Designing a minibinder against an HxlR family transcriptional regulator

The target is an HxlR family transcriptional regulator from Actinomycetes, possibly a single domain of the full protein.

Target sequence: MSPVIQVPVTRADRDTCDVSGVLSRVGEKWSVLILALLAERPYGFNELDRAVEGLSRRILTRTLRLLEADGLIEREVTETPARVEYRITGLGRSLLPLVLAIGRWAVEHAGEIAAAQARFTDAGRASHEG

The site is helical. One stretch runs from target V32 to E40 and another from L96 to Q117, together offering a largely nonpolar surface with charges at E40, R104 and E108. The binder has 79 residues and meets this surface with its first two helices and nearby loop residues.

Starting binder sequence: SPSLSPSQKSILLLGFQTVFILERMAKNGGEVTEETRELVKKLLKAIEKAQEDFPGNPDFDQLRARVEKIAKEIEEADQ

This is the structural model for those sequences.
């Protein structure tokens, strides 16, 4: 008999906090890079696959689905000739300046962050070597 | 140690990602927005501050060079 695993957060709690999906896009390297490429121009799937070295087709497919589900990109299908392109939406384009602000903040405070990290590591080393 | 910590590497990754985005926004074929001009200025200032904290670091030098190129392209387009 497997023990009963206690769940501290209910399913309803997780459902009501689903804002995390869009917040996850801001923190995901592949999502942000795809949005940036699509801000420049529309791309087909194979074009994106070639443009992003190191991104597997499976991850690219998942990333595009998530971005489309959040309304940040649109999938456009033409029939003559049959063709699929992705393009950034107005909502997706409006997200990019916020991503840039976070990146600027990180760069601006790089020294402070490094110093804090060094103090934390030194404190851990000192107690370990003591 | 001369190598960067995981935290420092993450910051540099965010910096390069930021420049990648900015390059595409600045090259969106249309008129450069005032928002984009402000982002370029603020990012350049942020990089200059990081260079003071990490003097001679080639990655921040590269970031600066790329942002300065964007700033030049914006200035030339305004003429």
């Amino acid at each position: 008999m497997s023990p009963v695993i206690q769940v501290p957060v209910t399913r309803a709690d997780r459902d009501t906090c689903d804002v995390s999906g869009v917040l996850s896009r801001v923190g995901e390297k592949w999502s942000v890079l795809i949005l940036a490429l699509l801000a420049e121009r529309p791309y087909g799937f194979n074009e994106l696959d070639r443009a992003v070295e190191g991104l597997s087709r499976r991850i690219l497919t998942r990333t595009l689905r998530l971005l489309e589900a959040d309304g940040l990109i649109e999938r456009e299908v033409t029939e003559t000739p049959a063709r699929v392109e992705y393009r950034i939406t107005g909502l997706g384009r409006s997200l990019l300046p916020l991503v840039l602000a976070i990146g600027r903040w990180a760069v601006e405070h790089a020294g402070e962050i490094a110093a804090a990290q060094a103090r934390f590591t030194d404190a851990g080393r000192a107690s370990h070597e003591g | 140690s001369p190598s960067l910590s995981p935290s420092q590497k993450s910051i540099l990754l965010l910096g390069f990602q930021t420049v990648f985005i900015l390059e595409r926004m600045a090259k969106n074929g249309g008129e450069v927005t005032e928002e984009t001009r402000e982002l370029v200025k603020k990012l350049l200032k942020a990089i200059e501050k990081a260079q003071e904290d990490f003097p001679g670091n080639p990655d921040f030098d590269q970031l600066r060079a790329r942002v300065e190129k964007i700033a030049k392209e914006i200035e030339e387009a305004d003429q």

All structures and changes in binding described here are computed predictions, unconfirmed by measurement. Mutations are always in the binder, and each candidate is made from the running best and compared with it.

1. In terms of predicted binding, K42D is roughly neither a gain nor a loss. Binder position 42, in helix 2, lies against target R104 as either lysine or aspartate. An acid might seem the better neighbor for arginine, but no salt bridge appears. The starting design remains the running best.

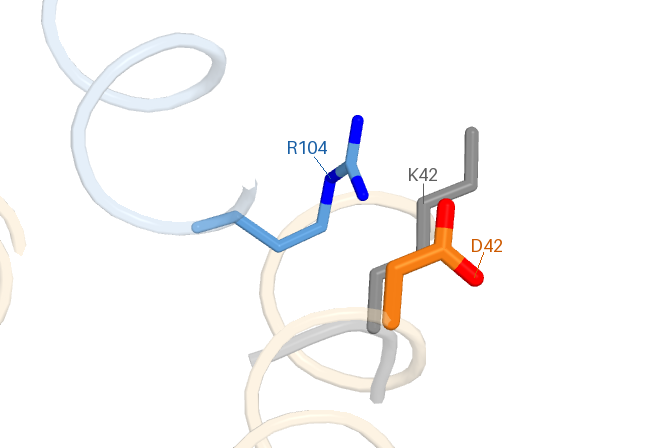
K42D beside target R104, with the old side chain in gray, the new one in orange and target residues in blue. These views use one predicted model apiece and draw its polar contacts as dashes; the text goes by what most predictions agree on, which may be fewer bonds.

2. Basically, K27R/K42D pushes predicted binding upward. In the loop after helix 1, K27 has no lasting contact with the target, whereas R27 reaches target E40. Binder R24 also picks up target L37, and D42 stays against target R104. Since K42D alone changes little, the gain probably comes from the arginine, whose broad, positive tip suits a glutamate. Both mutations are carried forward.

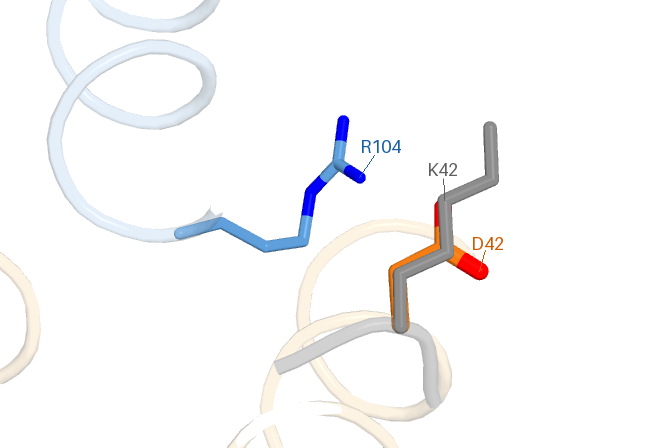
The K42D mutation of this pair, with target R104.

3. Introducing M25L is expected to lower binding to the target. M25, in helix 1, rests on a nonpolar patch made of target L96, P97 and L100. Leucine only grazes target A39, L96 and L100, which suggests that the shorter, branched chain cannot follow this surface as methionine does. M25 stays.

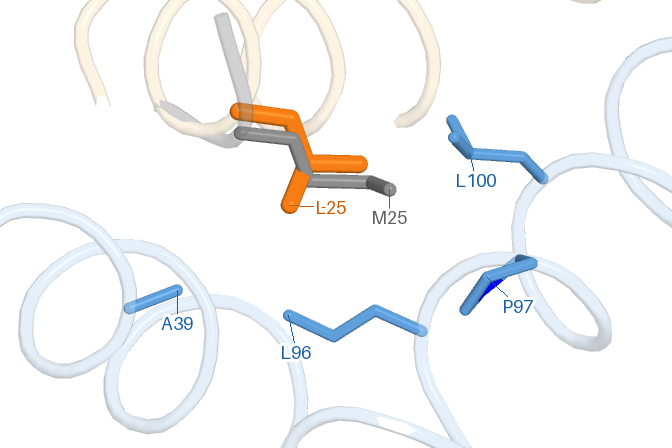
M25L with target A39, L96, P97 and L100.

4. Q17L likely makes for a looser binder than the running best. In helix 1, Q17 touches target V32. Leucine keeps that contact and adds target L33, while binder D42 loses touch with target R104. A nonpolar side chain looks well matched to these neighbors, so the local contacts do not explain the decline. Q17 is retained.

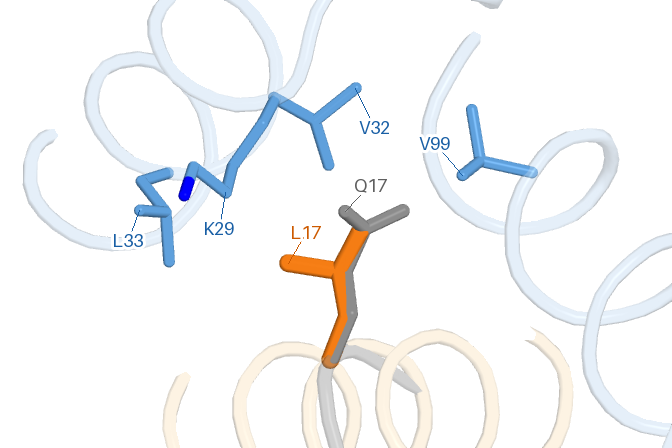
Q17L with target K29, V32, L33 and V99.

5. In terms of predicted binding, A50V is a large step backward. A50, in helix 2, just brushes target V107. With valine there, the binder cannot be placed reliably on the target, so there are no new contacts to read. The space may be too tight for a branched side chain, and valine also favors a helix less than alanine does. The mutation is dropped.

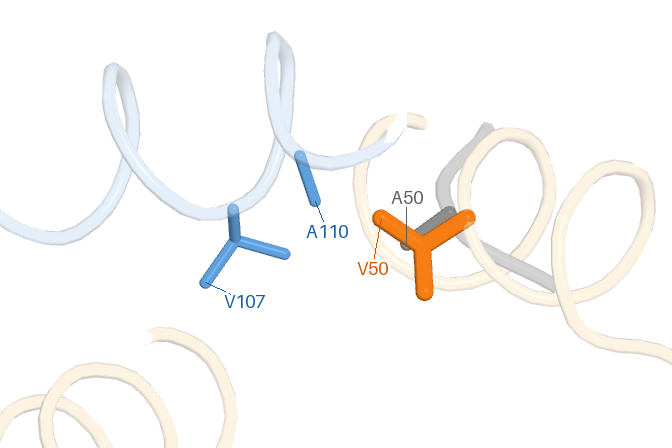
A50V with target V107 and A110.

6. A50S/F54I pushes predicted binding sharply downward. In the running best, A50 sits lightly by target V107, and F54, in the loop after helix 2, covers target A110, G111 and A114. The candidate has no dependable binding position. Serine puts a polar group beside a valine, and isoleucine removes a flat ring from a surface of small residues; either could be responsible. Neither is kept.

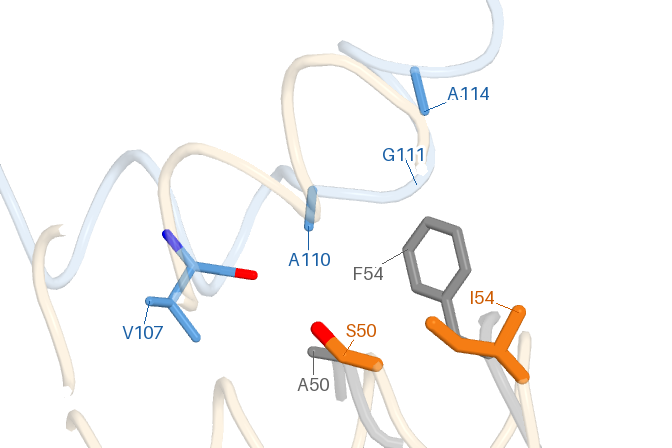
A50S/F54I laid onto the earlier design's pose, with target V107, A110, G111 and A114.

7. Introducing G15M/L39Y is expected to lower binding greatly. In helix 1, G15 is only just in reach of target V107, whereas methionine presses on V107 and A110. In helix 2, L39 lies on target P97 and L100; tyrosine lies on L100 and R104 and hydrogen bonds to the L100 backbone. Binder D42 forms a salt bridge with target R104 in place of its packing, and binder L43 and A46 meet target V107. However, binder R24 leaves target L37 and binder E35 leaves target P97. The added bulk may shift the helices from their seat, though neither mutation can be singled out. Both are discarded.

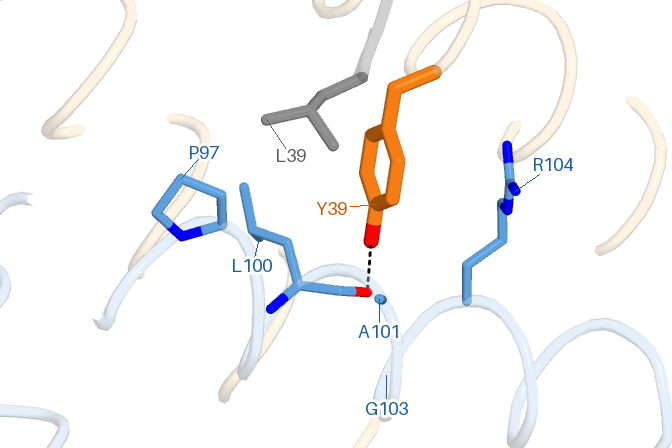
The L39Y mutation with target P97, L100, A101, G103 and R104.

8. S7E likely leaves the binder about as tight as the running best. S7, early in helix 1, touches target Q117 and hydrogen bonds to it. Glutamate keeps the touch without the bond, and binder I11 gains target A114. This edge of the interface seems to tolerate the exchange of one polar residue for another. The running best keeps S7.

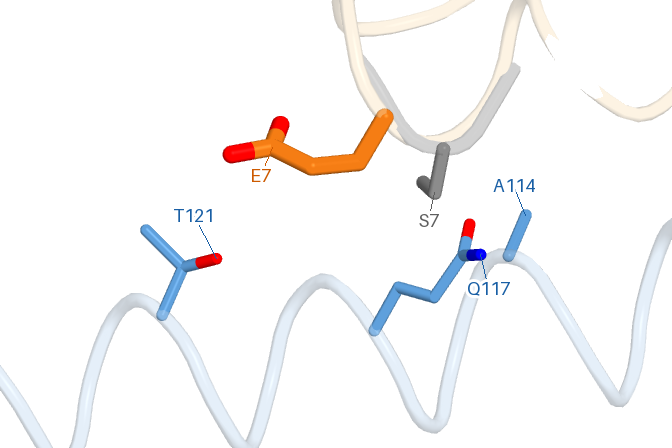
S7E with target A114, Q117 and T121.

9. In terms of predicted binding, A46T is a major step backward. A46, in helix 2, sits against target E108, and with threonine no trustworthy arrangement of the complex emerges. Position 46 is one helical turn from A50, and a plausible reading is that this face lies too close to the target for anything larger than alanine. A46 stays.

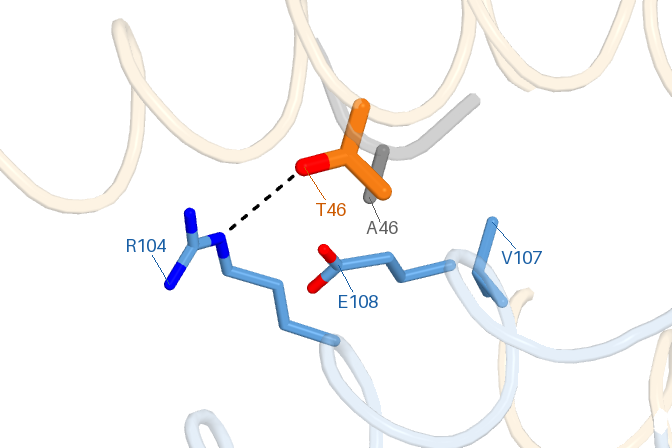
A46T with target R104, V107 and E108.

10. Basically, T18S pushes predicted binding upward. T18, midway along helix 1, lies against target L100 and G103. Serine keeps both contacts and adds a hydrogen bond to the L100 backbone. Shedding the methyl group probably lets the hydroxyl approach the target helix where glycine leaves it exposed. Binder A50 also settles onto target V107, while binder I21 loses target A36 and binder M25 eases away from target P97 and L100. This candidate becomes the running best.

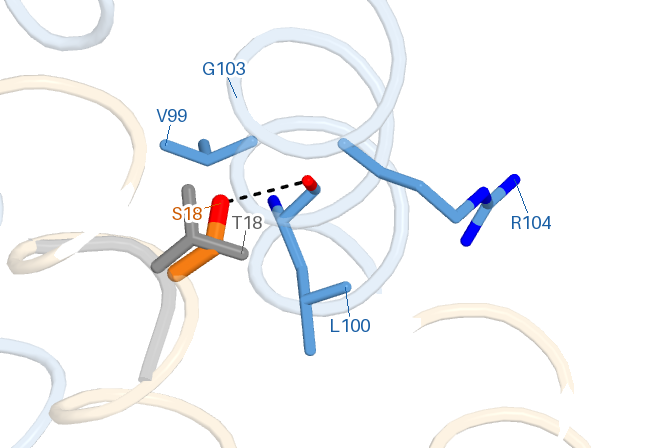
T18S with target V99, L100, G103 and R104.

11. Introducing Q8Y/S18T is expected to lower binding to the target. Q8, in helix 1, touches target A114, but tyrosine finds no stable partner. Threonine at 18 still meets target L100 and G103 but lacks the backbone hydrogen bond. Binder I21 regains target A36 and binder M25 regains target L100, while binder A50 comes off target V107. This largely undoes candidate 10, so the return to threonine may be enough to explain the loss, and the effect of Q8Y is unclear. Q8 and S18 are retained.

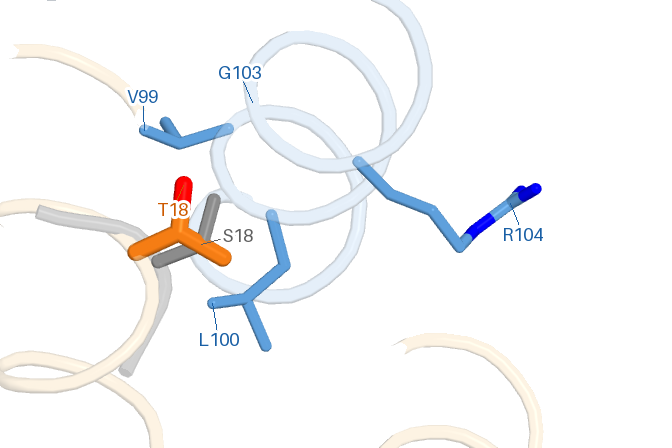
The S18T mutation with target V99, L100, G103 and R104.

12. M25S likely makes the binder looser than the running best. By now M25 only skims target L96, P97 and L100, and serine makes no persistent contact at all. Together with M25L, this suggests that a long, flexible, nonpolar chain is useful here even when its contact is light, though it could also be supporting the binder's own fold. Methionine stays.

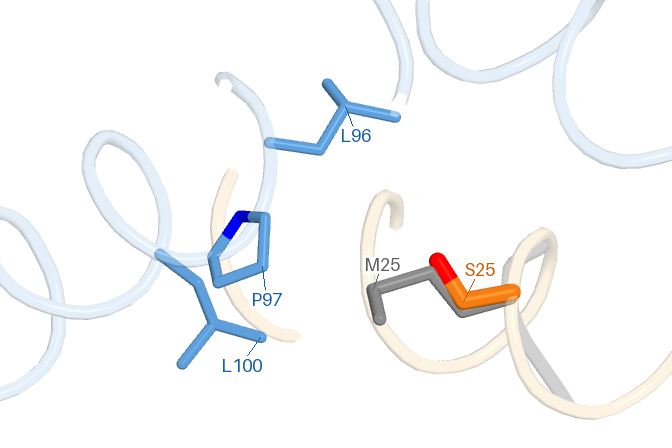
M25S with target L96, P97 and L100.

13. In terms of predicted binding, F20L/R27E is a long step backward. F20, in helix 1, spans target L33, A36 and L37, and leucine no longer reaches L37. In the loop, R27 is in slight contact with target E40, and glutamate puts a like charge near it. Binder N28 also loses target E40, and binder A50 loses target V107. Reduced nonpolar cover and charge repulsion are both plausible causes and cannot be separated. Neither mutation is carried forward.

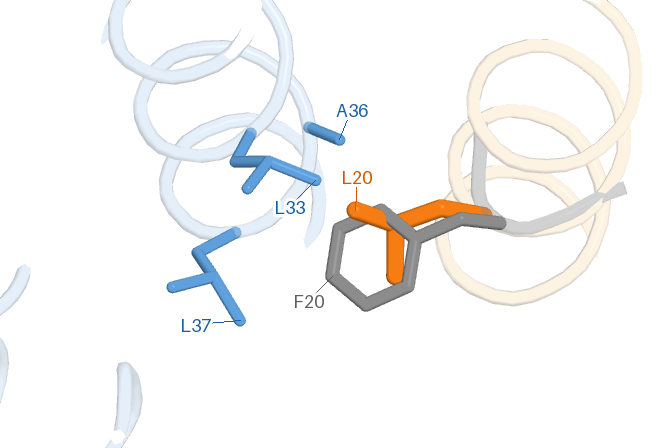
The F20L mutation with target L33, A36 and L37.

14. D42K pushes predicted binding essentially nowhere. The restored lysine lies against target R104, as aspartate does, though it brings a positive charge close to the arginine. In agreement with candidate 1, the charge at this position seems to matter little, perhaps because water screens it. The running best keeps D42.

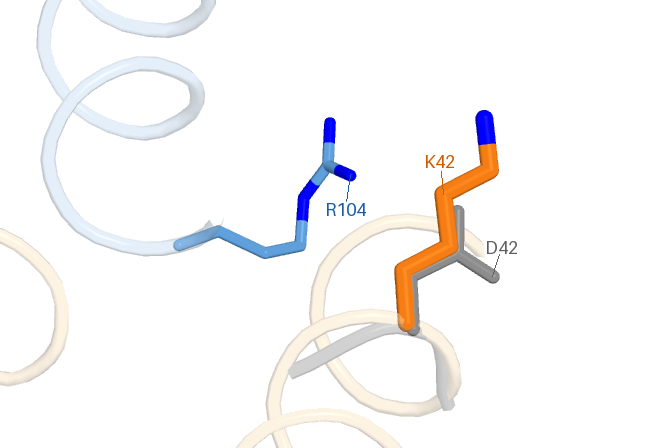
D42K with target R104.

15. Introducing K49Q/F54N is expected to lower binding substantially. K49, in helix 2, rests on target E108 and hydrogen bonds to its backbone; glutamine keeps the contact but gives up the bond and the positive charge. Where F54 covers target A110, G111 and A114, asparagine only grazes A110 and G111. Binder S18 also loses its bond and contact with target L100, and binder D53 leaves target G111. A small polar residue seems a poor substitute for the ring, but K49Q may share the blame. Both are dropped.

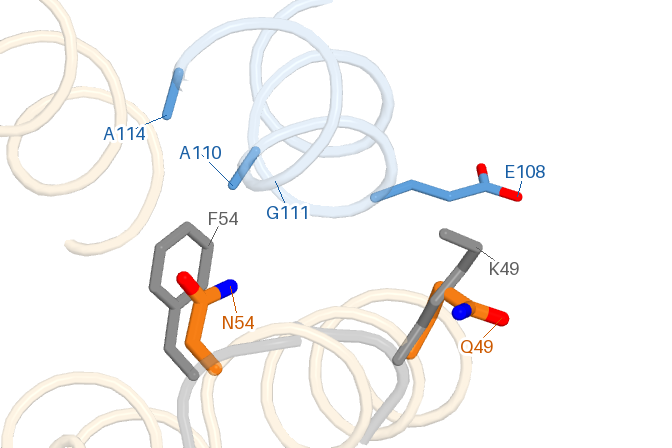
K49Q/F54N with target E108, A110, G111 and A114.

16. A46Y likely makes for a far looser binder. Alanine touches only target E108, while tyrosine spreads across target R104, V107 and E108. Binder S7 gains target A114 and binder L39 gains target R104, but binder I11 loses target A106, and binder S18 loses both its hydrogen bond and its contact with target L100. The ring appears to act as a wedge, making local contacts at the expense of helix 1. Alanine is kept.

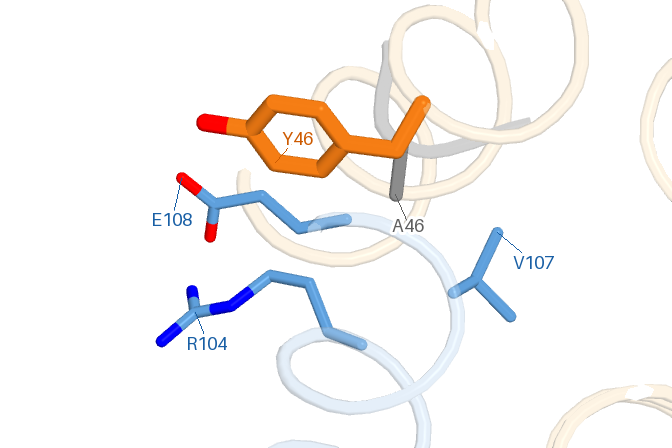
A46Y with target R104, V107 and E108.

17. In terms of predicted binding, A46R is a large step backward. Arginine keeps alanine's contact with target E108 and adds a salt bridge to it. It also lies against target R104 and hydrogen bonds to its backbone, bringing two positive charges close. Binder L39 moves from target L100 to R104, and binder D42 forms a salt bridge with that arginine. Once more, binder S18 loses its bond and contact with target L100. Threonine, tyrosine and arginine differ in chemistry but all exceed alanine in size, which points to crowding as the common cause. A46 stays.

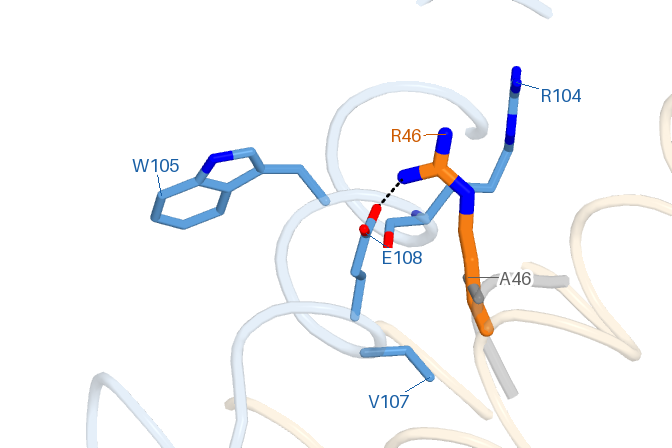
A46R with target R104, W105, V107 and E108.

18. Basically, R24A/L39A pushes predicted binding downward. R24, in helix 1, lies along target A36, L37 and E40 and forms a salt bridge with E40; alanine retains only A36. In helix 2, trimming L39 leaves just a faint touch on target L100, and binder D42 loses target R104. Both mutations remove contacts, so the loss cannot be assigned to either one. Neither is kept.

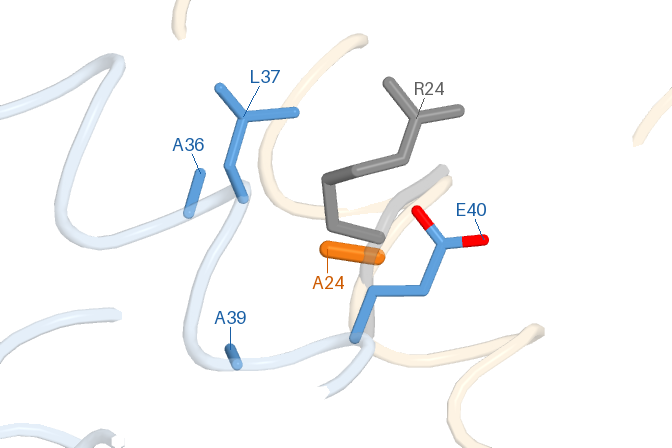
The R24A mutation with target A36, L37, A39 and E40.

The overall best is candidate 10, which carries T18S/K27R/K42D. It is predicted to bind far better than the starting design, and its interface is modelled with confidence.

Final binder sequence: SPSLSPSQKSILLLGFQSVFILERMARNGGEVTEETRELVKDLLKAIEKAQEDFPGNPDFDQLRARVEKIAKEIEEADQ

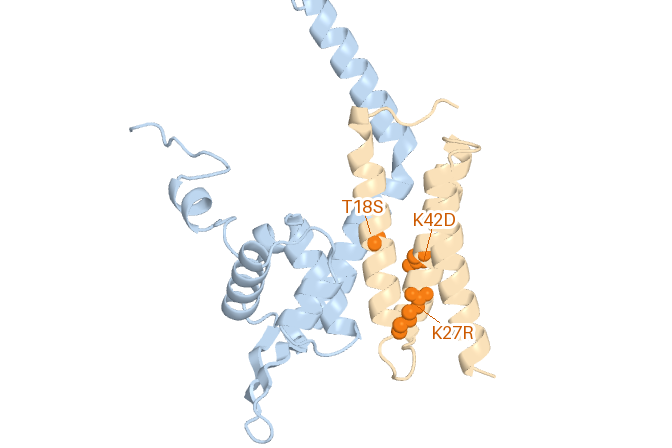
The whole final complex, with the target in pale blue, the binder in pale orange and the side chains that differ from the start as orange spheres.

The predictions favor a binder that sits close to the target helix running from L96 to Q117. That calls for small side chains at the points of closest approach: serine at binder position 18, bonded to the backbone of target L100, and alanine at 46 and 50, facing target E108 and V107.

Around these, the modelled interface rests on nonpolar side chains. Binder I11 and L14 meet target A106, binder I21, L22 and L39 gather around target L100, and methionine is preferred to leucine or serine at 25. Binder F20 covers target L33, A36 and L37, and binder F54 covers target A110, G111 and A114, although both rings are changed only alongside other mutations. At the edges, the predictions favor arginines at 24 and 27 near target E40, lysine at 49 by target E108, and glutamine over leucine at 17. Positions 7 and 42 tolerate the polar swaps tried.

The predictions argue against enlarging 46 or 50 and, less directly, against added bulk at 15 and 39 together or an acid near target E40. Extra contacts and salt bridges are not expected to pay on this target when they disturb the close fit of the helices.